Scientist: A phenylalanine, flanked by leucine and lysine, sits in the site this minibinder faces on the bacterial ribonuclease VapC.

The target sequence is: MNGDFIWDTNIVIALFKNDEKVISKLKKANQICLPSIVLGELYYGANNSIKKVENTLKINTLANVVNVLHCDKETASFYGAIKYNLKKAGTPIPENDIWIAAVAMQKGLTLVSRDRHFESIPGLSLESW

The starting binder, our first parent sequence, is: VPAFLRHLSSQSHLSRSIRLRAFVFVQRYIDDARAANGDDDEGDEEIAEIWRALHRVLSRSRR

Folding the sequences together gives this model.
Amino acid sequence: MNGDFIWDTNIVIALFKNDEKVISKLKKANQICLPSIVLGELYYGANNSIKKVENTLKINTLANVVNVLHCDKETASFYGAIKYNLKKAGTPIPENDIWIAAVAMQKGLTLVSRDRHFESIPGLSLESW
Amino acid sequence: VPAFLRHLSSQSHLSRSIRLRAFVFVQRYIDDARAANGDDDEGDEEIAEIWRALHRVLSRSRR
Repeated sequence: MNGDFIWDTNIVIALFKNDEKVISKLKKANQICLPSIVLGELYYGANNSIKKVENTLKINTLANVVNVLHCDKETASFYGAIKYNLKKAGTPIPENDIWIAAVAMQKGLTLVSRDRHFESIPGLSLESW
Repeated sequence: VPAFLRHLSSQSHLSRSIRLRAFVFVQRYIDDARAANGDDDEGDEEIAEIWRALHRVLSRSRR
């Protein structure tokens, strides 16, 4: 992809910590996308945090600066195929990760993650930042 | 930060790249302010207001 990326939760967390590599990479990117499932994980984290109001407002603001991607029935088709192949290979991964991969593959985007679980999905374009 | 936010709000269009860079700038500003002044309730409310203000500016953007 010509600099079009979709982020996993751990990349957003790195951004929130001013991770220099993530910031350097995003400056060269054409587009940053975020699955709504990742936003869900972020809002859950904010609800568990000491600075709940601040973190919620920060996540609201982030959602305005990235392209938020939703699941639809085509996503569900990718999800079914990915989950079947993972079961057949004996390499299960968390349910949310399957949905994140499904969105990435549906849209033809490179997934950015620090989680090695995604290496089990053939055909997924994957980078670590 | 108020001057930066006023500048952004005066623009008729903000690209996705500019919006993301504004997010990073505000986040770094907040981190630097906390490092210099410490972490207290008055600062926390001011920081929340900064995020609200940035959110409003970015929500007004067309396309």

Colleague: That residue is the target's F16. Every structure we discuss is a computed model, and every binding outcome is a prediction rather than a measurement.

Scientist: The binder's V24, in helix 2, rests against target I23. What is your best estimate: does V24→D strengthen, weaken or preserve binding?

Colleague: Weakens, by this estimate, so the parent sequence stays. The aspartate only grazes target N18 and I23. A charged group probably suits that nonpolar isoleucine poorly.

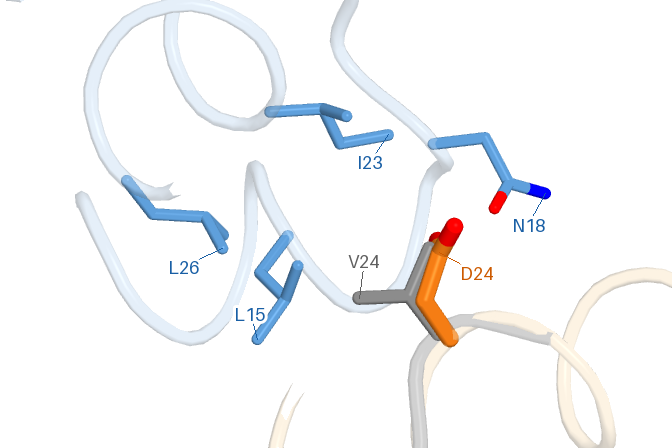
V24→D near target L15, N18, I23 and L26, with the old side chain gray, the new one orange and target residues blue. Dashes in these pictures mark polar contacts in a single prediction; the discussion ignores those that don't recur across predictions.

Scientist: In helix 2, R21 hydrogen-bonds to the backbone of target K27, while R34 lies against target K51 and forms a salt bridge with E54. Say we engineer in R21→K and R34→H. Gain, loss, or no real change?

Colleague: A predicted loss, so neither is kept. The lysine finds no lasting contact, and the histidine hardly reaches target E54. Either missing polar interaction could be responsible.

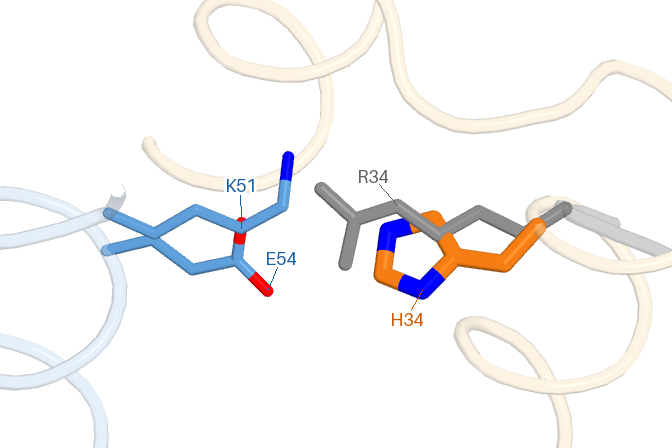
R34→H with target K51 and E54.

Scientist: L58, in helix 3, touches target V65. Does the L58→F variant still hold onto the target as well as before?

Colleague: Yes, just as well in the prediction. The ring touches target T61 as well as V65, apparently fitting without adding much. We keep leucine.

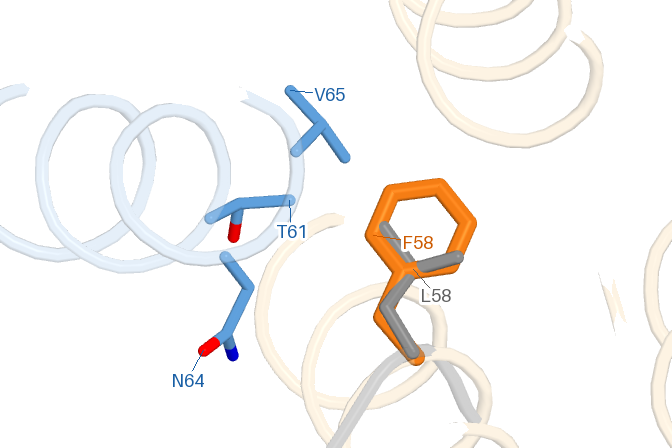
L58→F with target T61, N64 and V65.

Scientist: R52, also in helix 3, leans on target L57. Would the R52→Y variant bind less well than the parent sequence?

Colleague: Yes, less well, as modelled, so arginine stays. Tyrosine still meets target L57, and the contacts don't explain the drop.

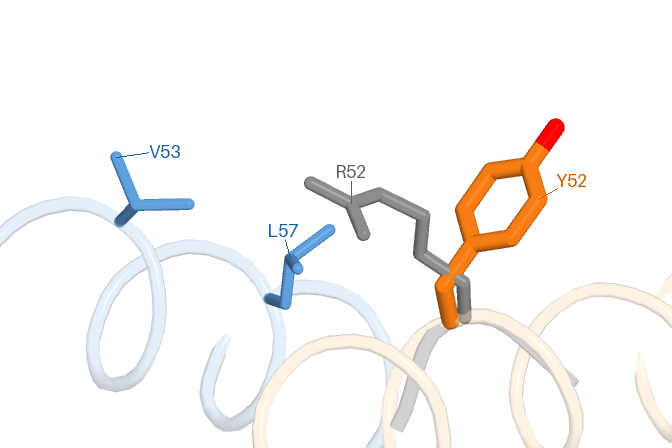
R52→Y with target V53 and L57.

Scientist: R16, in helix 2, sits against target N67. Which direction does binding move with R16→K?

Colleague: Nowhere; the prediction stays flat. Lysine hydrogen-bonds to target Q31 instead, seemingly an even trade, and isn't adopted.

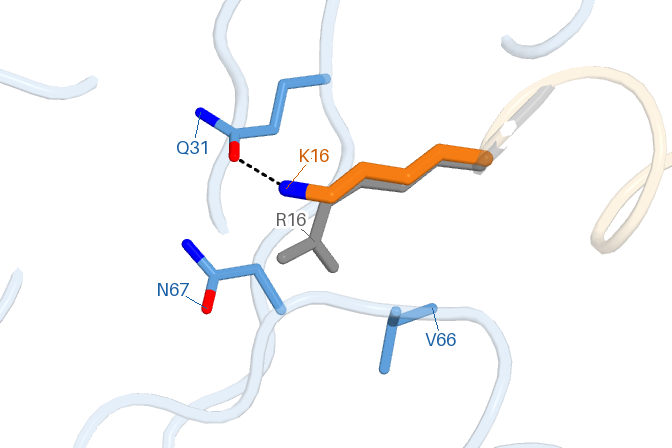
R16→K with target Q31, V66 and N67.

Scientist: Binder V24 touches target I23, and D39, in a binder loop, forms a salt bridge with target K51. Do you estimate that V24→I with D39→N strengthens, weakens or preserves binding?

Colleague: Preserves it, by this estimate. Isoleucine reaches target L26 as well as I23, while asparagine gives up the salt bridge. The effects may cancel, or both may be small. Neither carries forward.

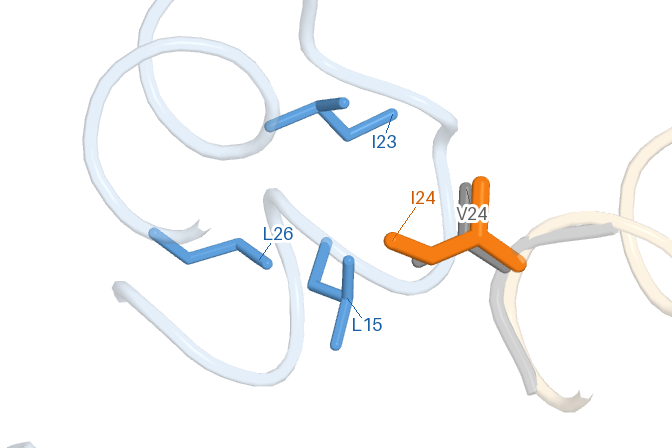
V24→I with target L15, I23 and L26.

Scientist: Q27, in helix 2, nestles against target F16 and hydrogen-bonds to the target's N18, K58 and L15 backbone. Say we put in Q27→Y. Gain, loss, or no real change?

Colleague: A large predicted loss, so glutamine stays. The model can't place this variant reliably, leaving no new contacts to describe. A bulky, rigid ring probably can't reproduce the way glutamine's amide donates and accepts hydrogen bonds there.

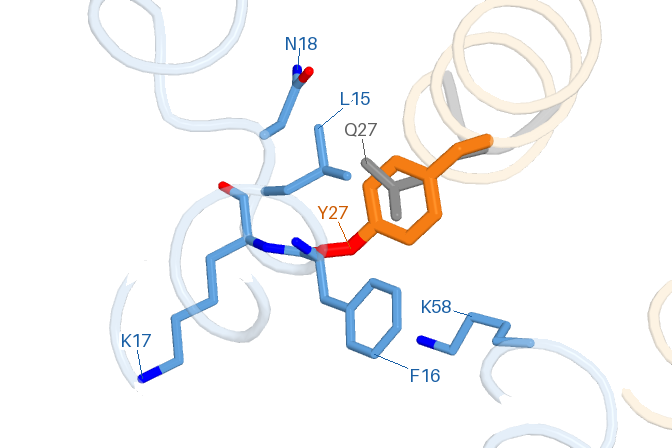
Q27→Y with target L15, F16, N18 and K58.

Scientist: Back to binder R16, beside target N67. Does the R16→M variant hold on as well as before?

Colleague: Yes, and even better, the prediction says. Methionine settles against target Q31 and I32. Nearby, binder L20 gains target I32 and V65, and binder R19 bonds to that valine's backbone, though binder L58 loses touch with it. Since lysine made no difference, nonpolar character likely helps. This variant becomes the parent sequence.

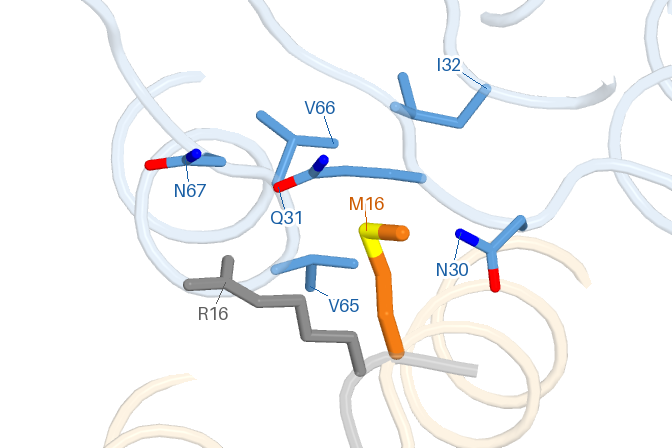
R16→M with target Q31, I32, V66 and N67.

Scientist: So R19, in helix 2, now both touches target V65 and bonds to its backbone. Would the R19→G variant bind less well than the parent sequence?

Colleague: No, it is expected to bind about as well. Glycine scarcely meets the valine, but binder M16 picks up that contact and binder F23 gains target L15, perhaps compensating. We retain arginine.

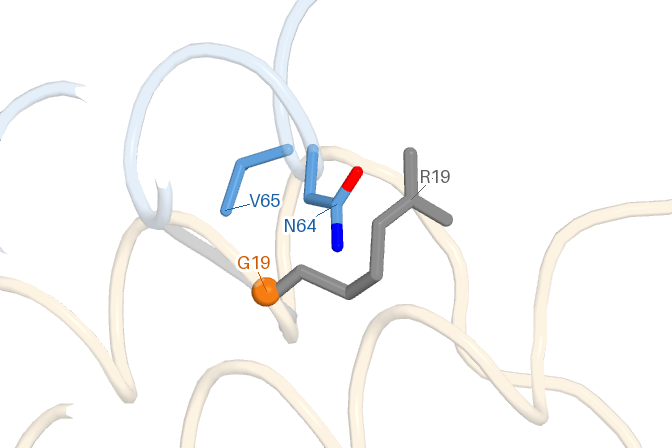
R19→G with target N64 and V65.

Scientist: R28, in helix 2, makes a salt bridge with target E20 in this parent sequence. Which way does binding move with R28→N?

Colleague: Predicted binding stays level. Asparagine hydrogen-bonds to target N18, which may offset the lost bridge. The parent sequence is unchanged.

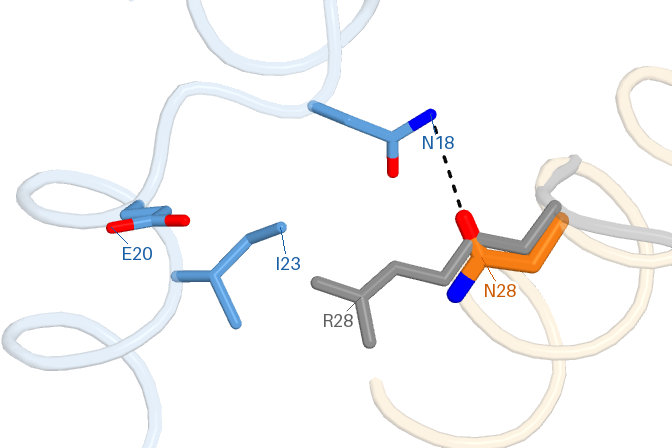
R28→N with target N18, E20 and I23.

Scientist: L20, in helix 2, contacts target L26, I32 and V65, while A48, in helix 3, just brushes target L57. Your best estimate for L20→M with A48→R: does it strengthen, weaken or preserve binding?

Colleague: Strengthens, by this estimate, and both enter the parent sequence. Methionine trades target I32 for W7, and arginine stretches along target V53, E54 and L57. Binder F23 also gains target L15 and V65, although binder R28 loses its salt bridge. Longer, flexible side chains plausibly cover the surface better, but neither replacement can be credited alone.

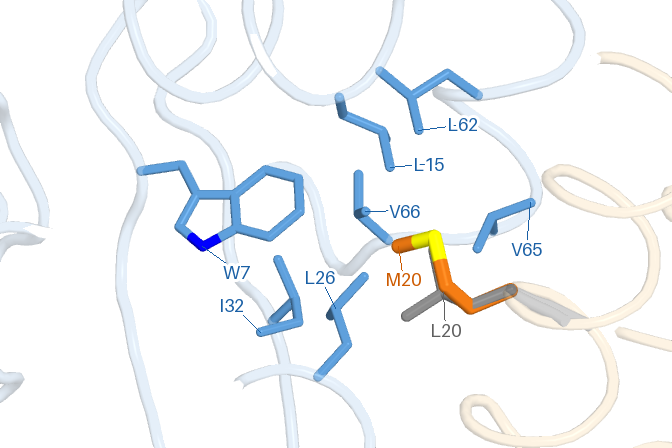
L20→M with target W7, L26, I32 and V65.

Scientist: Binder R19 now bonds to target N64's backbone and touches V65. R62, in helix 3, bonds to the backbone of target N64 and V66. Say we engineer in R19→L and R62→Y. Gain, loss, or no real change?

Colleague: A computed loss, so both arginines stay. Leucine still touches target V65 and tyrosine rests on target N64, but those hydrogen bonds vanish. Glycine's tolerance at position 19 makes R62→Y the likelier cause, though that comes from an earlier parent sequence.

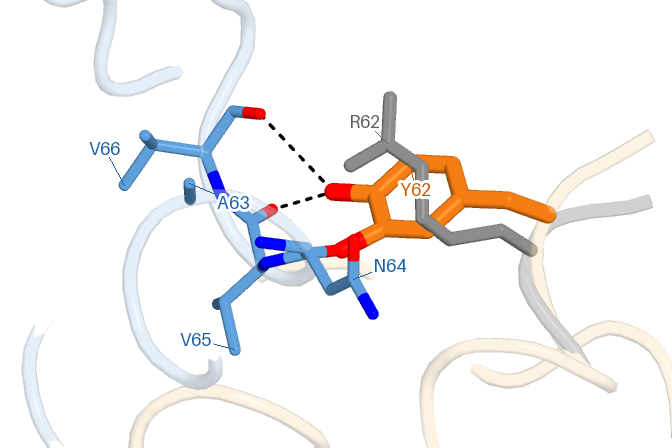
R62→Y with target A63, N64, V65 and V66.

Scientist: S17, in helix 2, has no persistent contact with the target. Does the S17→R variant hold on as well as before?

Colleague: Yes, just as well, as modelled. Arginine finds no steady partner either, which probably explains it. Serine stays.

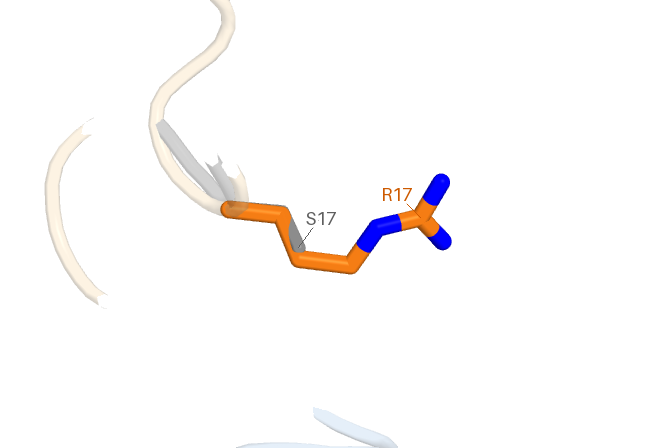
S17→R, with no target residue near enough to draw.

Scientist: Binder M16 lies against target Q31, I32, V66 and N67, and binder R28 now only skims target N18 and I23. Would a variant with M16→F and R28→W bind less well?

Colleague: No, about as well, by prediction. Phenylalanine spreads over target A29 through I32 and V65, while tryptophan hardly meets target N18. Position 16 seems to accept another nonpolar side chain, though the pairing could hide opposing effects. Neither is kept.

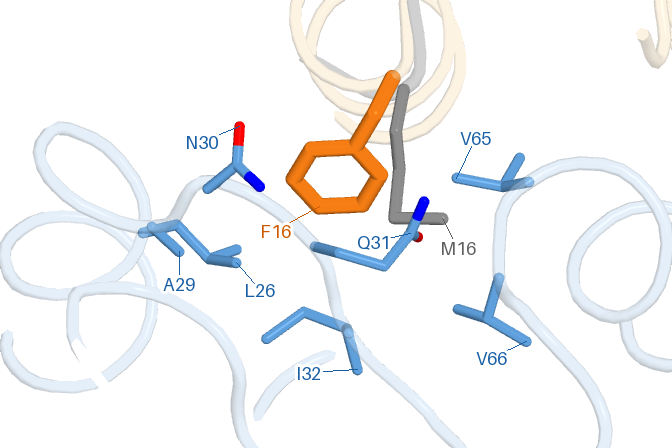
M16→F with target A29, N30, Q31, I32 and V65.

Scientist: L54, in helix 3, presses on target T61. Which direction does binding move with L54→Q?

Colleague: Sharply downward in the prediction, so leucine stays. Glutamine still touches target T61, and binder F23 slips from target L15, which hardly explains so large a fall. Perhaps leucine also supports the packing between the binder's helices, where a polar amide would fit poorly.

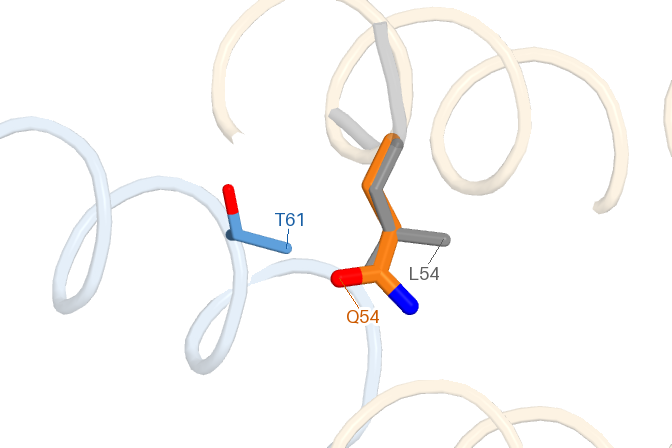
L54→Q with target T61.

Scientist: R63, at the binder's tail, makes no stable target contact. Would you estimate that R63→Q strengthens, weakens or preserves binding?

Colleague: Preserves it, by this estimate. Glutamine doesn't engage the target either, so the position probably matters little. We leave arginine in place.

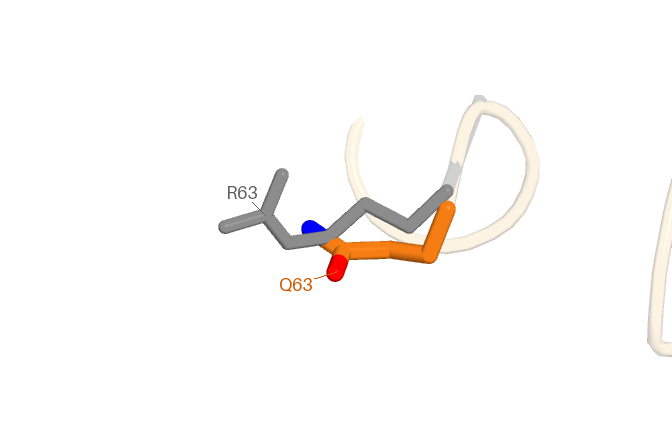
R63→Q, with no target residue near enough to draw.

Scientist: Which design comes out best overall?

Colleague: The one carrying R16→M, L20→M and A48→R. It is predicted to bind far better than the start, with a confidently modelled interface.

Its sequence is: VPAFLRHLSSQSHLSMSIRMRAFVFVQRYIDDARAANGDDDEGDEEIREIWRALHRVLSRSRR

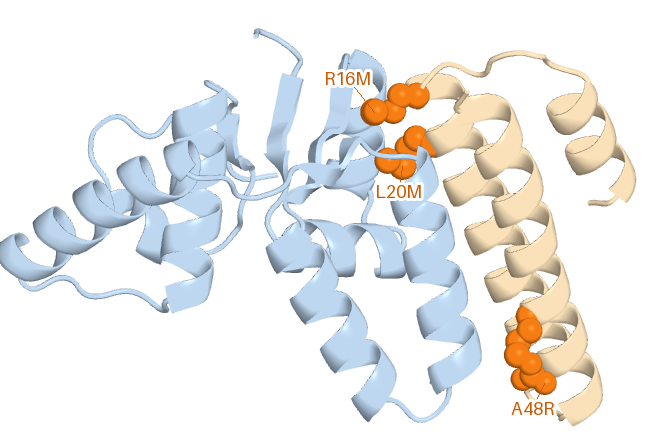
The whole final complex, target pale blue and binder pale orange, with the side chains changed from the start as orange spheres.

Scientist: What does this target want from a binder?

Colleague: The predictions favor two helices combining nonpolar packing with well-placed hydrogen bonds. On helix 2, they favor glutamine at 27 for the target's L15 backbone, N18 and K58, and nonpolar side chains at 16, 20 and 24. Binder F23 fills the patch around target F16 and L62, though no variant tests it.

On helix 3, they favor leucine at 54 against target T61 and arginine at 52 against target L57, beside the binder's untested W51. Arginines at 48 and 62, and at 34 for target E54, also look useful, but that evidence, like that for methionine at 20, comes from paired replacements.

Binder positions 17, 19, 28, 58 and 63 appear more forgiving. The predictions argue against aspartate at 24, tyrosine at 52 and removing arginines' polar bonds in pairs, and most strongly against tyrosine at 27 or glutamine at 54.